The target is a bacterial 4Fe-4S dicluster domain-containing protein, or possibly one domain of it: MKHIIVKPESCTGCRLCQLTCSAQNFRLNTHKSARVGIVPRFPEGYFEVHLCNQCGVCQSACLVEAILVDANGAYVIDDSKCIDCGACVDSCPQKAIFRSPASPHPYMCNLCGACVPNCAAQALSWEEER

The starting binder is an antibody Fv: VH: QVQLQQSGAELVRPGTSVKISCKASGYTNDYYLIGWVKQRPGHGLEWIGDIYIDNGKTNYNEKFKGKATLTADTSSSTAYMQLSSLTSEDSAVYFCATRRSRGDYWGQGTTLTVSS VL: DIQMTQSSSSFSVSLGDRTTITCKASEDIYNVLAWFQQKPGNAPRLLISGASRLQTGVPSRFSGSGSGKDYTLSITSLQTEDVATYYCQQHFGGRWTFGGGTKLEIK

Modelled complex:
């Protein structure tokens, strides 16, 4: 099972990862529907990168067992079961479960990897096998 | 507006069974989970178990396995809790409840009195 | 199962004062924590979900905080209608447990 590794000290805040993610997953030209969060921290001048690390806390928080693991190892929400209660959003240790008008339910990284080659600062990369 | 309507109060003898109903109205396709909670006078709230209305899957508190049986009728949006082998310890108010995206809904409670 | 402990069974508090009610989980529940208010003869009313998310229609004098195992409900500027029993509840892993309740009374 491969993870996307975050090196937040490398992030420049360009948000190309968010634009790529929204285009890939929702066919939207906006950073606001992305499955990754970029949060500027002022006055310190750095960026937090909020990305699912597949820890599974959201699955344990779900009242209705709507969160499944797909073939890639990504945690995904089954919209036919989700009641949009927000428990998974509130419980995520990475703050990496998002809401937007692009989806009737919360969502998180699906491990599509589209963001990785588009991060020029190399703040996002695939974990190597160990 | 979602409402949970429970069946009325029950006065029963020890050793018998009782079945309490919880009918959801206002939504039939948007909720999946009805939980059941016991409250004795002067005591706290105790989760009994829950049931998914759409497929009948149940989760039980181990303390209530063998005591409570949860069932559902999807077509009527009604959940049921059967309590068996009743004793005075089962005398309580029983609530059904569900969570929705815009808050929780609770039934009005069903008072069960087990009296010899 | 995850046990929820409310350390105080009751408080007597003056109108207009601030009070806090605490709840401790036996293990990390990742903010999967709700606060309920119950008045005699009524079903519980959800006040706060996700440890800190205030529910619609609940006065802003109510707030929730905490993380890990330790959670707090705060009531500022206490009103007469706030006299009730307050329960915390967790559902991490799909199993609900409630604290023992804290009864709030006016001096």
């Amino acid at each position: 099972m491969k993870h996307i590794i975050v090196k937040p000290e490398s992030c420049t805040g360009c948000r190309l990862c968010q634009l790529t993610c929204s285009a890939q997953n929702f066919r939207l030209n906006t950073h606001k529907s992305a499955r990754v969060g970029i949060v500027p921290r002022f006055p310190e001048g750095y960026f937090e990168v909020h990305l699912c690390n597949q820890c599974g806390v959201c699955q344990s928080a779900c009242l209705v067992e709507a969160i499944l693991v797909d073939a890639n190892g990504a945690y995904v929400i089954d919209d036919s079961k989700c009641i949009d209660c927000g428990a998974c959003v509130d419980s995520c240790p990475q703050k990496a479960i998002f809401r937007s008008p692009a989806s009737p339910h919360p969502y998180m990284c699906n491990l599509c990897g589209a963001c990785v080659p588009n991060c020029a600062a190399q703040a996002l990369s695939w974990e190597e096998e160990r | 507006q979602v409402q949970l309507q429970q069946s009325g109060a029950e006065l029963v003898r020890p050793g018998t069974s009782v079945k309490i109903s919880c009918k959801a109205s206002g939504y039939t396709n948007d909720y999946y989970l009805i939980g059941w909670v016991k409250q004795r006078p002067g005591h706290g709230l105790e989760w009994i178990g829950d049931i998914y209305i759409d497929n009948g899957k149940t989760n039980y508190n181990e303390k209530f396995k063998g005591k409570a049986t949860l069932t559902a009728d999807t077509s009527s949006s009604t959940a049921y809790m059967q309590l068996s082998s009743l004793t005075s310890e089962d005398s309580a108010v029983y609530f059904c409840a569900t969570r929705r995206s815009r808050g929780d809904y609770w039934g009005q409670g069903t008072t069960l009195t087990v009296s010899s | 199962d995850i046990q929820m402990t409310q350390s105080s069974s009751s408080f007597s508090v003056s109108l207009g004062d601030r009070t806090t009610i605490t709840c401790k989980a036996s293990e990390d529940i990742y903010n999967v924590l709700a606060w309920f208010q119950q008045k005699p003869g009524n079903a519980p009313r959800l006040l706060i979900s996700g440890a800190s998310r205030l529910q619609t229609g609940v006065p802003s004098r109510f707030s929730g905080s905490g993380s890990g195992k330790d959670y707090t409900l705060s009531i500022t500027s206490l009103q007469t209608e706030d006299v009730a029993t307050y329960y915390c509840q967790q559902h991490f892993g799909g199993r609900w447990t409630f604290g023992g309740g804290t009864k709030l009374e006016i001096k």

The site combines short helices and loops. Target Val57, Leu63, Val64, Ile83 and Pro93 offer nonpolar surface, while Glu65, Asp84 and Asp90 add negative charge. Binder residues carry H: for heavy chain or L: for light chain, and unprefixed residues belong to the target. Numbering is sequential along each chain, not by an antibody scheme. Every structure and outcome here is computed, and none is measured.

Q: The starting antibody has no reliable placement on the target, and so no contacts to go by. What happens with L:Tyr30 to Ser and L:Phe92 to Leu?

A: The pair is predicted to impair binding, and the start remains the running best. The mutant cannot be placed reliably either, so contacts do not explain the cost of removing these two rings.

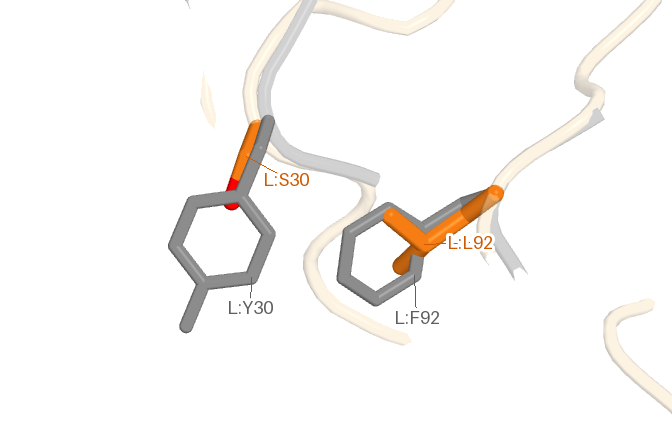
L:Tyr30 to Ser and L:Phe92 to Leu, with the old binder laid onto the new pose, old side chains gray and new ones orange; target residues, blue elsewhere, are too distant to draw. In every panel, a dashed line is a polar contact in that particular model; some don't hold up in repeat predictions, and the text doesn't count them.

Q: Again with no known contacts to lose, what do H:Arg99 to Tyr and H:Ser101 to Gln do in CDR-H3?

A: They are predicted to improve binding greatly, and both enter the running best. The antibody now has a defined position, with H:Tyr99 against target Leu63 and Cys85 and H:Gln101 touching and hydrogen bonding to Asp84. A ring plausibly suits that nonpolar patch better than a charged arginine, though either replacement could be behind the gain.

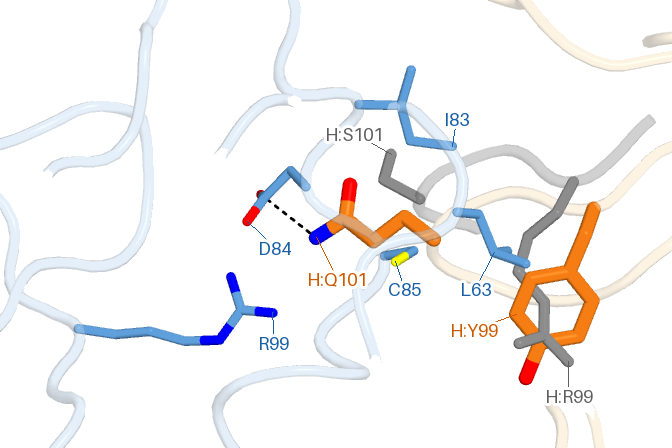
H:Arg99 to Tyr and H:Ser101 to Gln, with target Leu63, Ile83, Asp84, Cys85 and Arg99.

Q: L:Tyr30 in CDR-L1 rests on target Val57 and Pro93, and L:Arg53 in CDR-L2 forms a salt bridge with Asp90. What about L:Tyr30 to Leu with L:Arg53 to Val?

A: This mutant is predicted to impair binding severely and is dropped. It no longer has a dependable position on the target. Leucine lacks the ring's broad face and valine cannot pair with an acid, so either loss might matter.

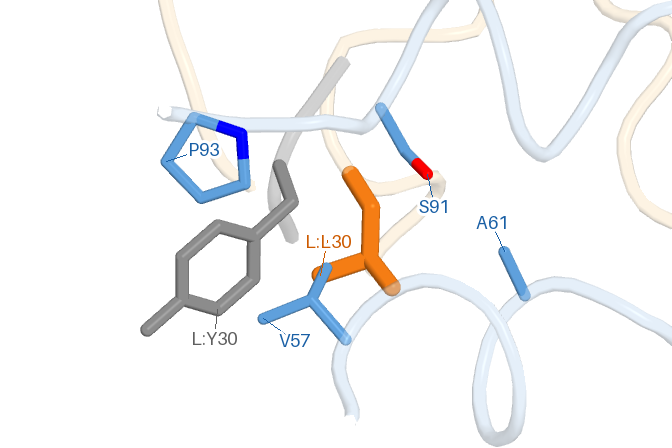
L:Tyr30 to Leu, with target Val57, Ala61, Ser91 and Pro93.

Q: H:Tyr99 lies against target Leu63 and Cys85, while L:Asn31 only grazes Asp90. How do H:Tyr99 to Lys and L:Asn31 to Ser fare?

A: They are predicted to impair binding, so the running best stands. H:Lys99 keeps the Leu63 contact but loses Cys85, and L:Ser31 still just brushes Asp90. Lysine is the likelier culprit, since it returns a flexible, charged side chain to a nonpolar patch.

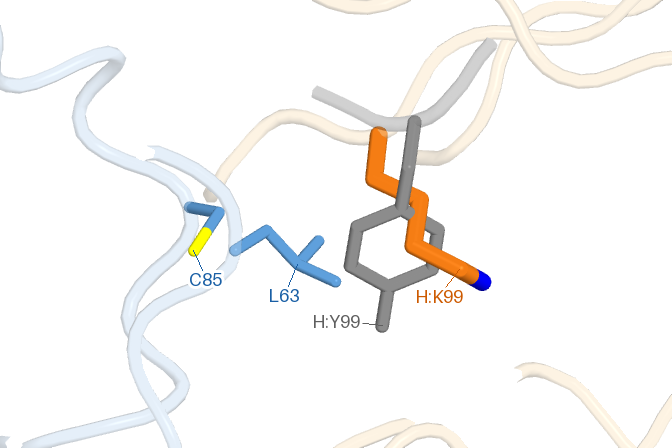
H:Tyr99 to Lys, beside target Leu63 and Cys85.

Q: H:Arg100 makes slight contact with target Ile83, as two CDR-L3 glycines do with Ser60. What comes of H:Arg100 to Gln, L:Gly93 to Asn and L:Gly94 to Arg, given that L:Gly93 also shares a backbone hydrogen bond with Ser60?

A: Together they are predicted to improve binding, and all three are carried forward. L:Arg94 lies along target Leu63 and Glu65, hydrogen bonding to the backbone of the first and forming a salt bridge with the second. H:Tyr52 gains a hydrogen bond to Glu65 too. H:Gln100 and L:Asn93 only skim their neighbours, and the Ser60 bond is gone. The arginine's reach and charge probably help most, although it is not tested alone.

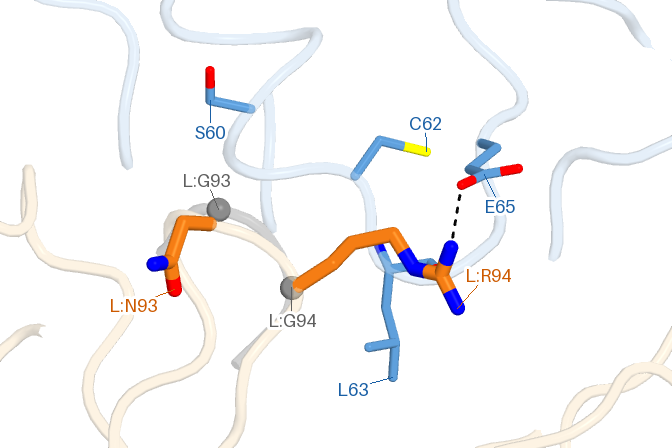
L:Gly94 to Arg and L:Gly93 to Asn, with target Ser60, Cys62, Leu63 and Glu65.

Q: L:Val32 sits against target Ala61, while L:Arg53 pairs with Asp90 and hydrogen bonds to the Cys85 backbone. What follows from L:Val32 to Leu and L:Arg53 to Ile?

A: Predicted binding is badly impaired, and neither is kept. L:Leu32 touches Ala87 and Ser91 as well as Ala61, but L:Ile53 retains only a faint contact with Asp90. Hydrogen bonds also vanish from H:Tyr52 to Glu65, L:Asn31 to Asp90 and L:His91 to Ala61. The larger leucine may nudge the interface out of register, or the missing arginine may let it shift.

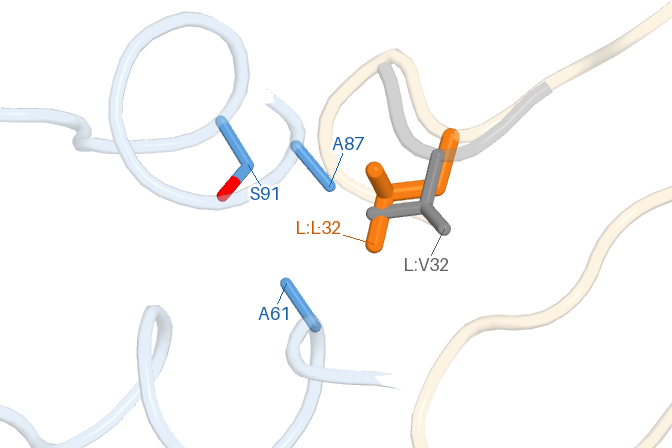
L:Val32 to Leu, with target Ala61, Ala87 and Ser91.

Q: H:Leu33 and H:Tyr99 both press on target Leu63, and L:Tyr30 covers Val57, Ser91 and Pro93. What is the effect of H:Leu33 to Ser, H:Tyr99 to Phe and L:Tyr30 to Asn?

A: The combination is predicted to impair binding sharply, leaving the running best as it is. No trustworthy arrangement of the complex emerges. Phenylalanine keeps the ring, so suspicion falls more on the two small polar residues that replace nonpolar packing.

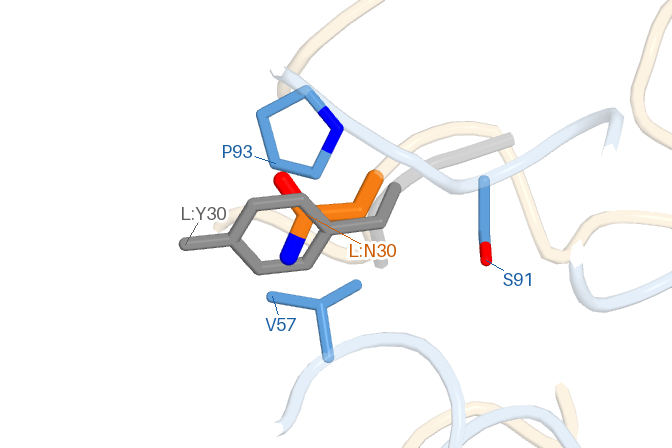
L:Tyr30 to Asn, with the mutant laid onto the earlier pose near target Val57, Ser91 and Pro93.

Q: H:Asp54 in CDR-H2 has no lasting target contact, H:Tyr99 meets Leu63, and H:Gln100 brushes Ile83. What do H:Asp54 to Pro, H:Tyr99 to Gly and H:Gln100 to Arg bring?

A: They are predicted to impair binding greatly and are discarded. The antibody's placement becomes uncertain. Glycine removes the side chain that covers Leu63 and may loosen CDR-H3, a reasonable explanation that cannot be separated from the other replacements.

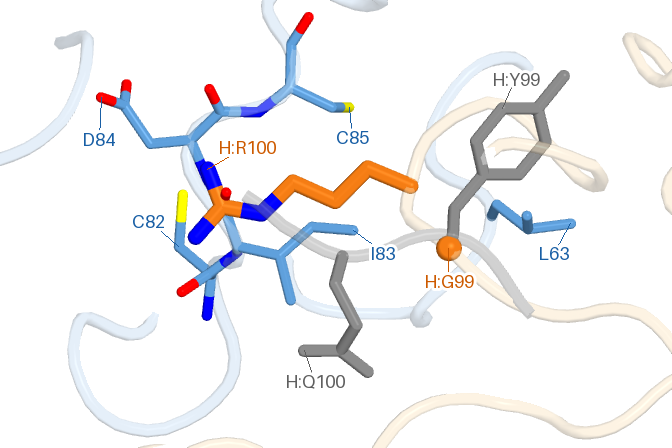
H:Gln100 to Arg and H:Tyr99 to Gly, with the mutant laid onto the earlier pose near target Leu63, Ile83, Asp84 and Cys85.

Q: H:Tyr52 contacts target Val64 and hydrogen bonds to Glu65, L:Tyr30 covers Val57, Ser91 and Pro93, and L:Phe92 leans on Ser60. How about H:Tyr52 to Ile, L:Tyr30 to Arg and L:Phe92 to Leu?

A: Predicted binding is essentially unchanged, and the running best stays. H:Ile52 hardly reaches Val64, while L:Leu92 holds on to Ser60. L:Arg30 still lies on Val57 and adds a hydrogen bond to the Cys55 backbone. Elsewhere, H:Gln101 gains a backbone bond with Asp84, and Asp90 bonds to L:Ser49 instead of L:Asn31. New polar contacts seem to offset the losses.

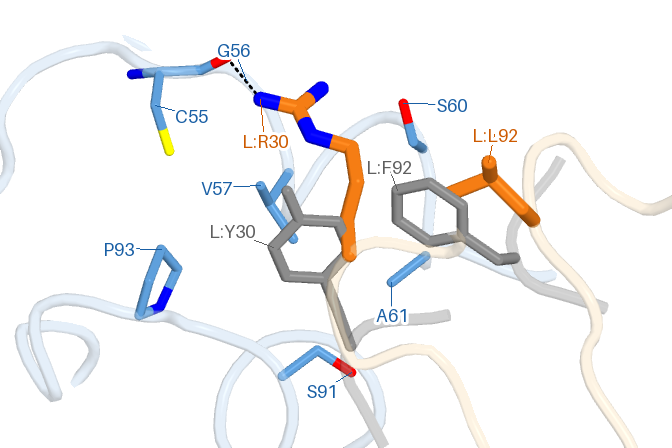
L:Tyr30 to Arg and L:Phe92 to Leu, with target Cys55, Val57, Ser60, Ser91 and Pro93.

Q: H:Tyr31 in CDR-H1 touches target Val64 and Lys81 and bonds to the Val64 backbone. L:Arg53 holds Cys85 and Asp90, while H:Asp54 and H:Asp104 have no regular target partner. What results from H:Tyr31 to Leu, H:Asp54 to Pro, H:Asp104 to Ser and L:Arg53 to Tyr?

A: This set is predicted to improve binding by a wide margin, and the mutant becomes the running best. H:Leu31 keeps only Lys81, and the other three new residues make no persistent contact. H:Tyr27 now lies against Ile83 and bonds to its backbone, and H:Leu33 reaches Val64, although the H:Tyr52 bond to Glu65 and some light chain contacts disappear.

The contacts do not readily explain so large a gain. Removing two aspartates may ease the approach to an acidic site, or the heavy chain may settle better. The L:Arg53 salt bridge is evidently dispensable in this setting.

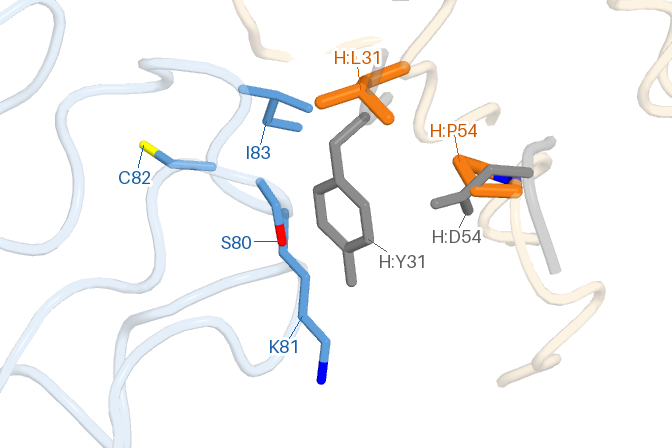
H:Tyr31 to Leu and H:Asp54 to Pro, with the old binder laid onto the new pose near target Ser80, Lys81, Cys82 and Ile83.

Q: H:Tyr27 holds target Ile83, H:Arg102 shares a backbone bond with Asp84 and lies against Arg99, and L:Tyr53 has no steady partner. L:Arg94 bonds to the Gln59 backbone, spans Cys62 and Leu63, and pairs with Glu65. What happens with H:Tyr27 to Phe, H:Arg102 to Lys, L:Tyr53 to Trp and L:Arg94 to Val?

A: The mutant is predicted to impair binding heavily and is set aside. H:Phe27 and H:Lys102 lose their hold, L:Trp53 grazes Asp90, and L:Val94 only skims Ser60, Cys62 and Leu63. Valine lacks the length and charge to engage Glu65, which probably contributes, but even the two conservative heavy chain replacements come with lost contacts.

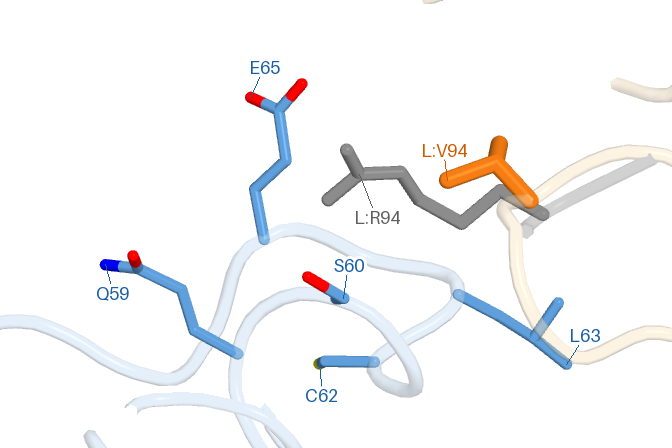
L:Arg94 to Val, with target Gln59, Ser60, Cys62, Leu63 and Glu65.

Q: H:Leu31 rests on target Lys81, and L:Asn31 just reaches Asp90. What do H:Leu31 to Ile and L:Asn31 to Thr do?

A: Small as they look, they are predicted to impair binding severely, and neither is retained. H:Ile31 keeps Lys81, L:Thr31 bonds to the Asp90 backbone, H:Arg102 gains a salt bridge to Asp90, and L:Asn93 gains a backbone bond with Ser60. Target Ile83, however, loses its contacts with H:Tyr27 and its backbone bond with H:Gln101. This suggests that the grip on Ile83 is worth more than the added polar contacts.

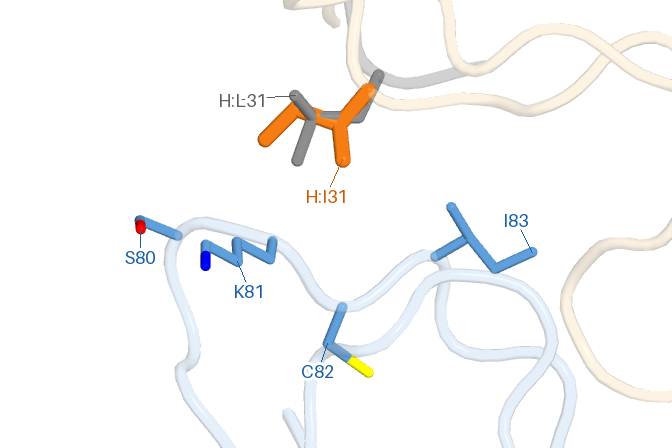
H:Leu31 to Ile, with target Ser80, Lys81, Cys82 and Ile83.

Q: H:Tyr27 engages target Ile83, and H:Arg102 meets Asp84 and Arg99. L:Gly50 brushes Asp90, and L:Phe92 covers Val57, Ser60 and Ala61. How do H:Tyr27 to Thr, H:Arg102 to Trp, L:Gly50 to Val and L:Phe92 to Tyr fare?

A: A large impairment of binding is predicted, so the running best holds. The model cannot settle on a position for this mutant. Added bulk at three contact positions could crowd the interface, but no single cause can be picked out.

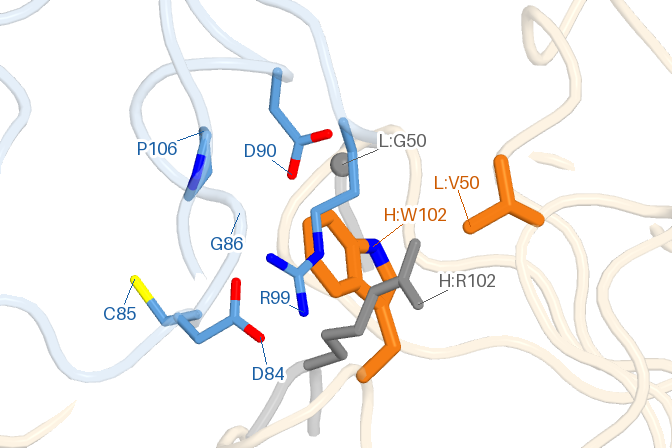
H:Arg102 to Trp and L:Gly50 to Val, with target Asp84, Cys85, Asp90 and Arg99.

Q: With H:Tyr27 on target Ile83 and H:Tyr99 on Leu63, what is the effect of H:Tyr27 to Glu and H:Tyr99 to Trp?

A: Binding is predicted to stay about level, and the replacements are not adopted. H:Trp99 still covers Leu63, consistent with a large ring suiting this spot. H:Glu27 makes no stable contact, so either H:Tyr27 matters less than its contacts imply or the tryptophan compensates.

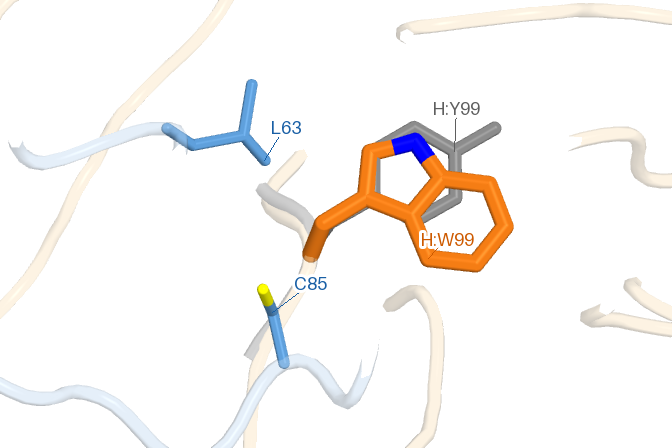
H:Tyr99 to Trp, beside target Leu63 and Cys85.

The overall best is the mutant that introduces H:Leu31, H:Pro54, H:Ser104 and L:Tyr53 on top of H:Tyr99, H:Gln100, H:Gln101, L:Asn93 and L:Arg94. It has a confidently modelled interface and is predicted to bind far better than the start.

Its sequence is: VH: QVQLQQSGAELVRPGTSVKISCKASGYTNDLYLIGWVKQRPGHGLEWIGDIYIPNGKTNYNEKFKGKATLTADTSSSTAYMQLSSLTSEDSAVYFCATYQQRGSYWGQGTTLTVSS VL: DIQMTQSSSSFSVSLGDRTTITCKASEDIYNVLAWFQQKPGNAPRLLISGASYLQTGVPSRFSGSGSGKDYTLSITSLQTEDVATYYCQQHFNRRWTFGGGTKLEIK

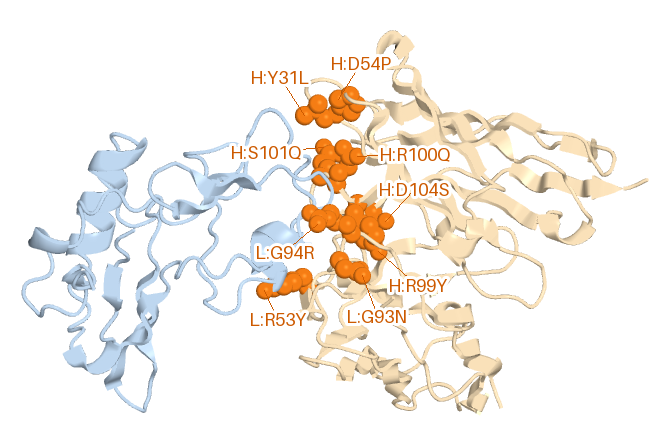
The whole final complex, with the target pale blue, the binder pale orange and side chains that differ from the start as orange spheres.

The predictions favor a binder that surrounds target Leu63 and Val64 with nonpolar surface: tyrosine or tryptophan at H:99, supported by H:Leu33, H:Tyr52 and L:His91. Beside that patch, they favor long, positive side chains for Glu65, supplied by L:Arg94 and H:Lys57. Target Ile83 and Asp84 are held by backbone hydrogen bonds from H:Gln101 and H:Arg102, with H:Tyr27 and H:Gln100 against Ile83 and leucine at H:31 on Lys81. Around Val57, the rings of L:Tyr30 and L:Phe92 serve well, although arginine and leucine are tolerated there in one combination.

Because replacements always come in groups, the warnings are inferences. The predictions disfavor a positive charge or glycine at H:99, shorter side chains at L:30 and L:94, and extra bulk at L:32 or L:50. They also argue against gaining contacts with target Asp90 at the expense of the hold on Ile83.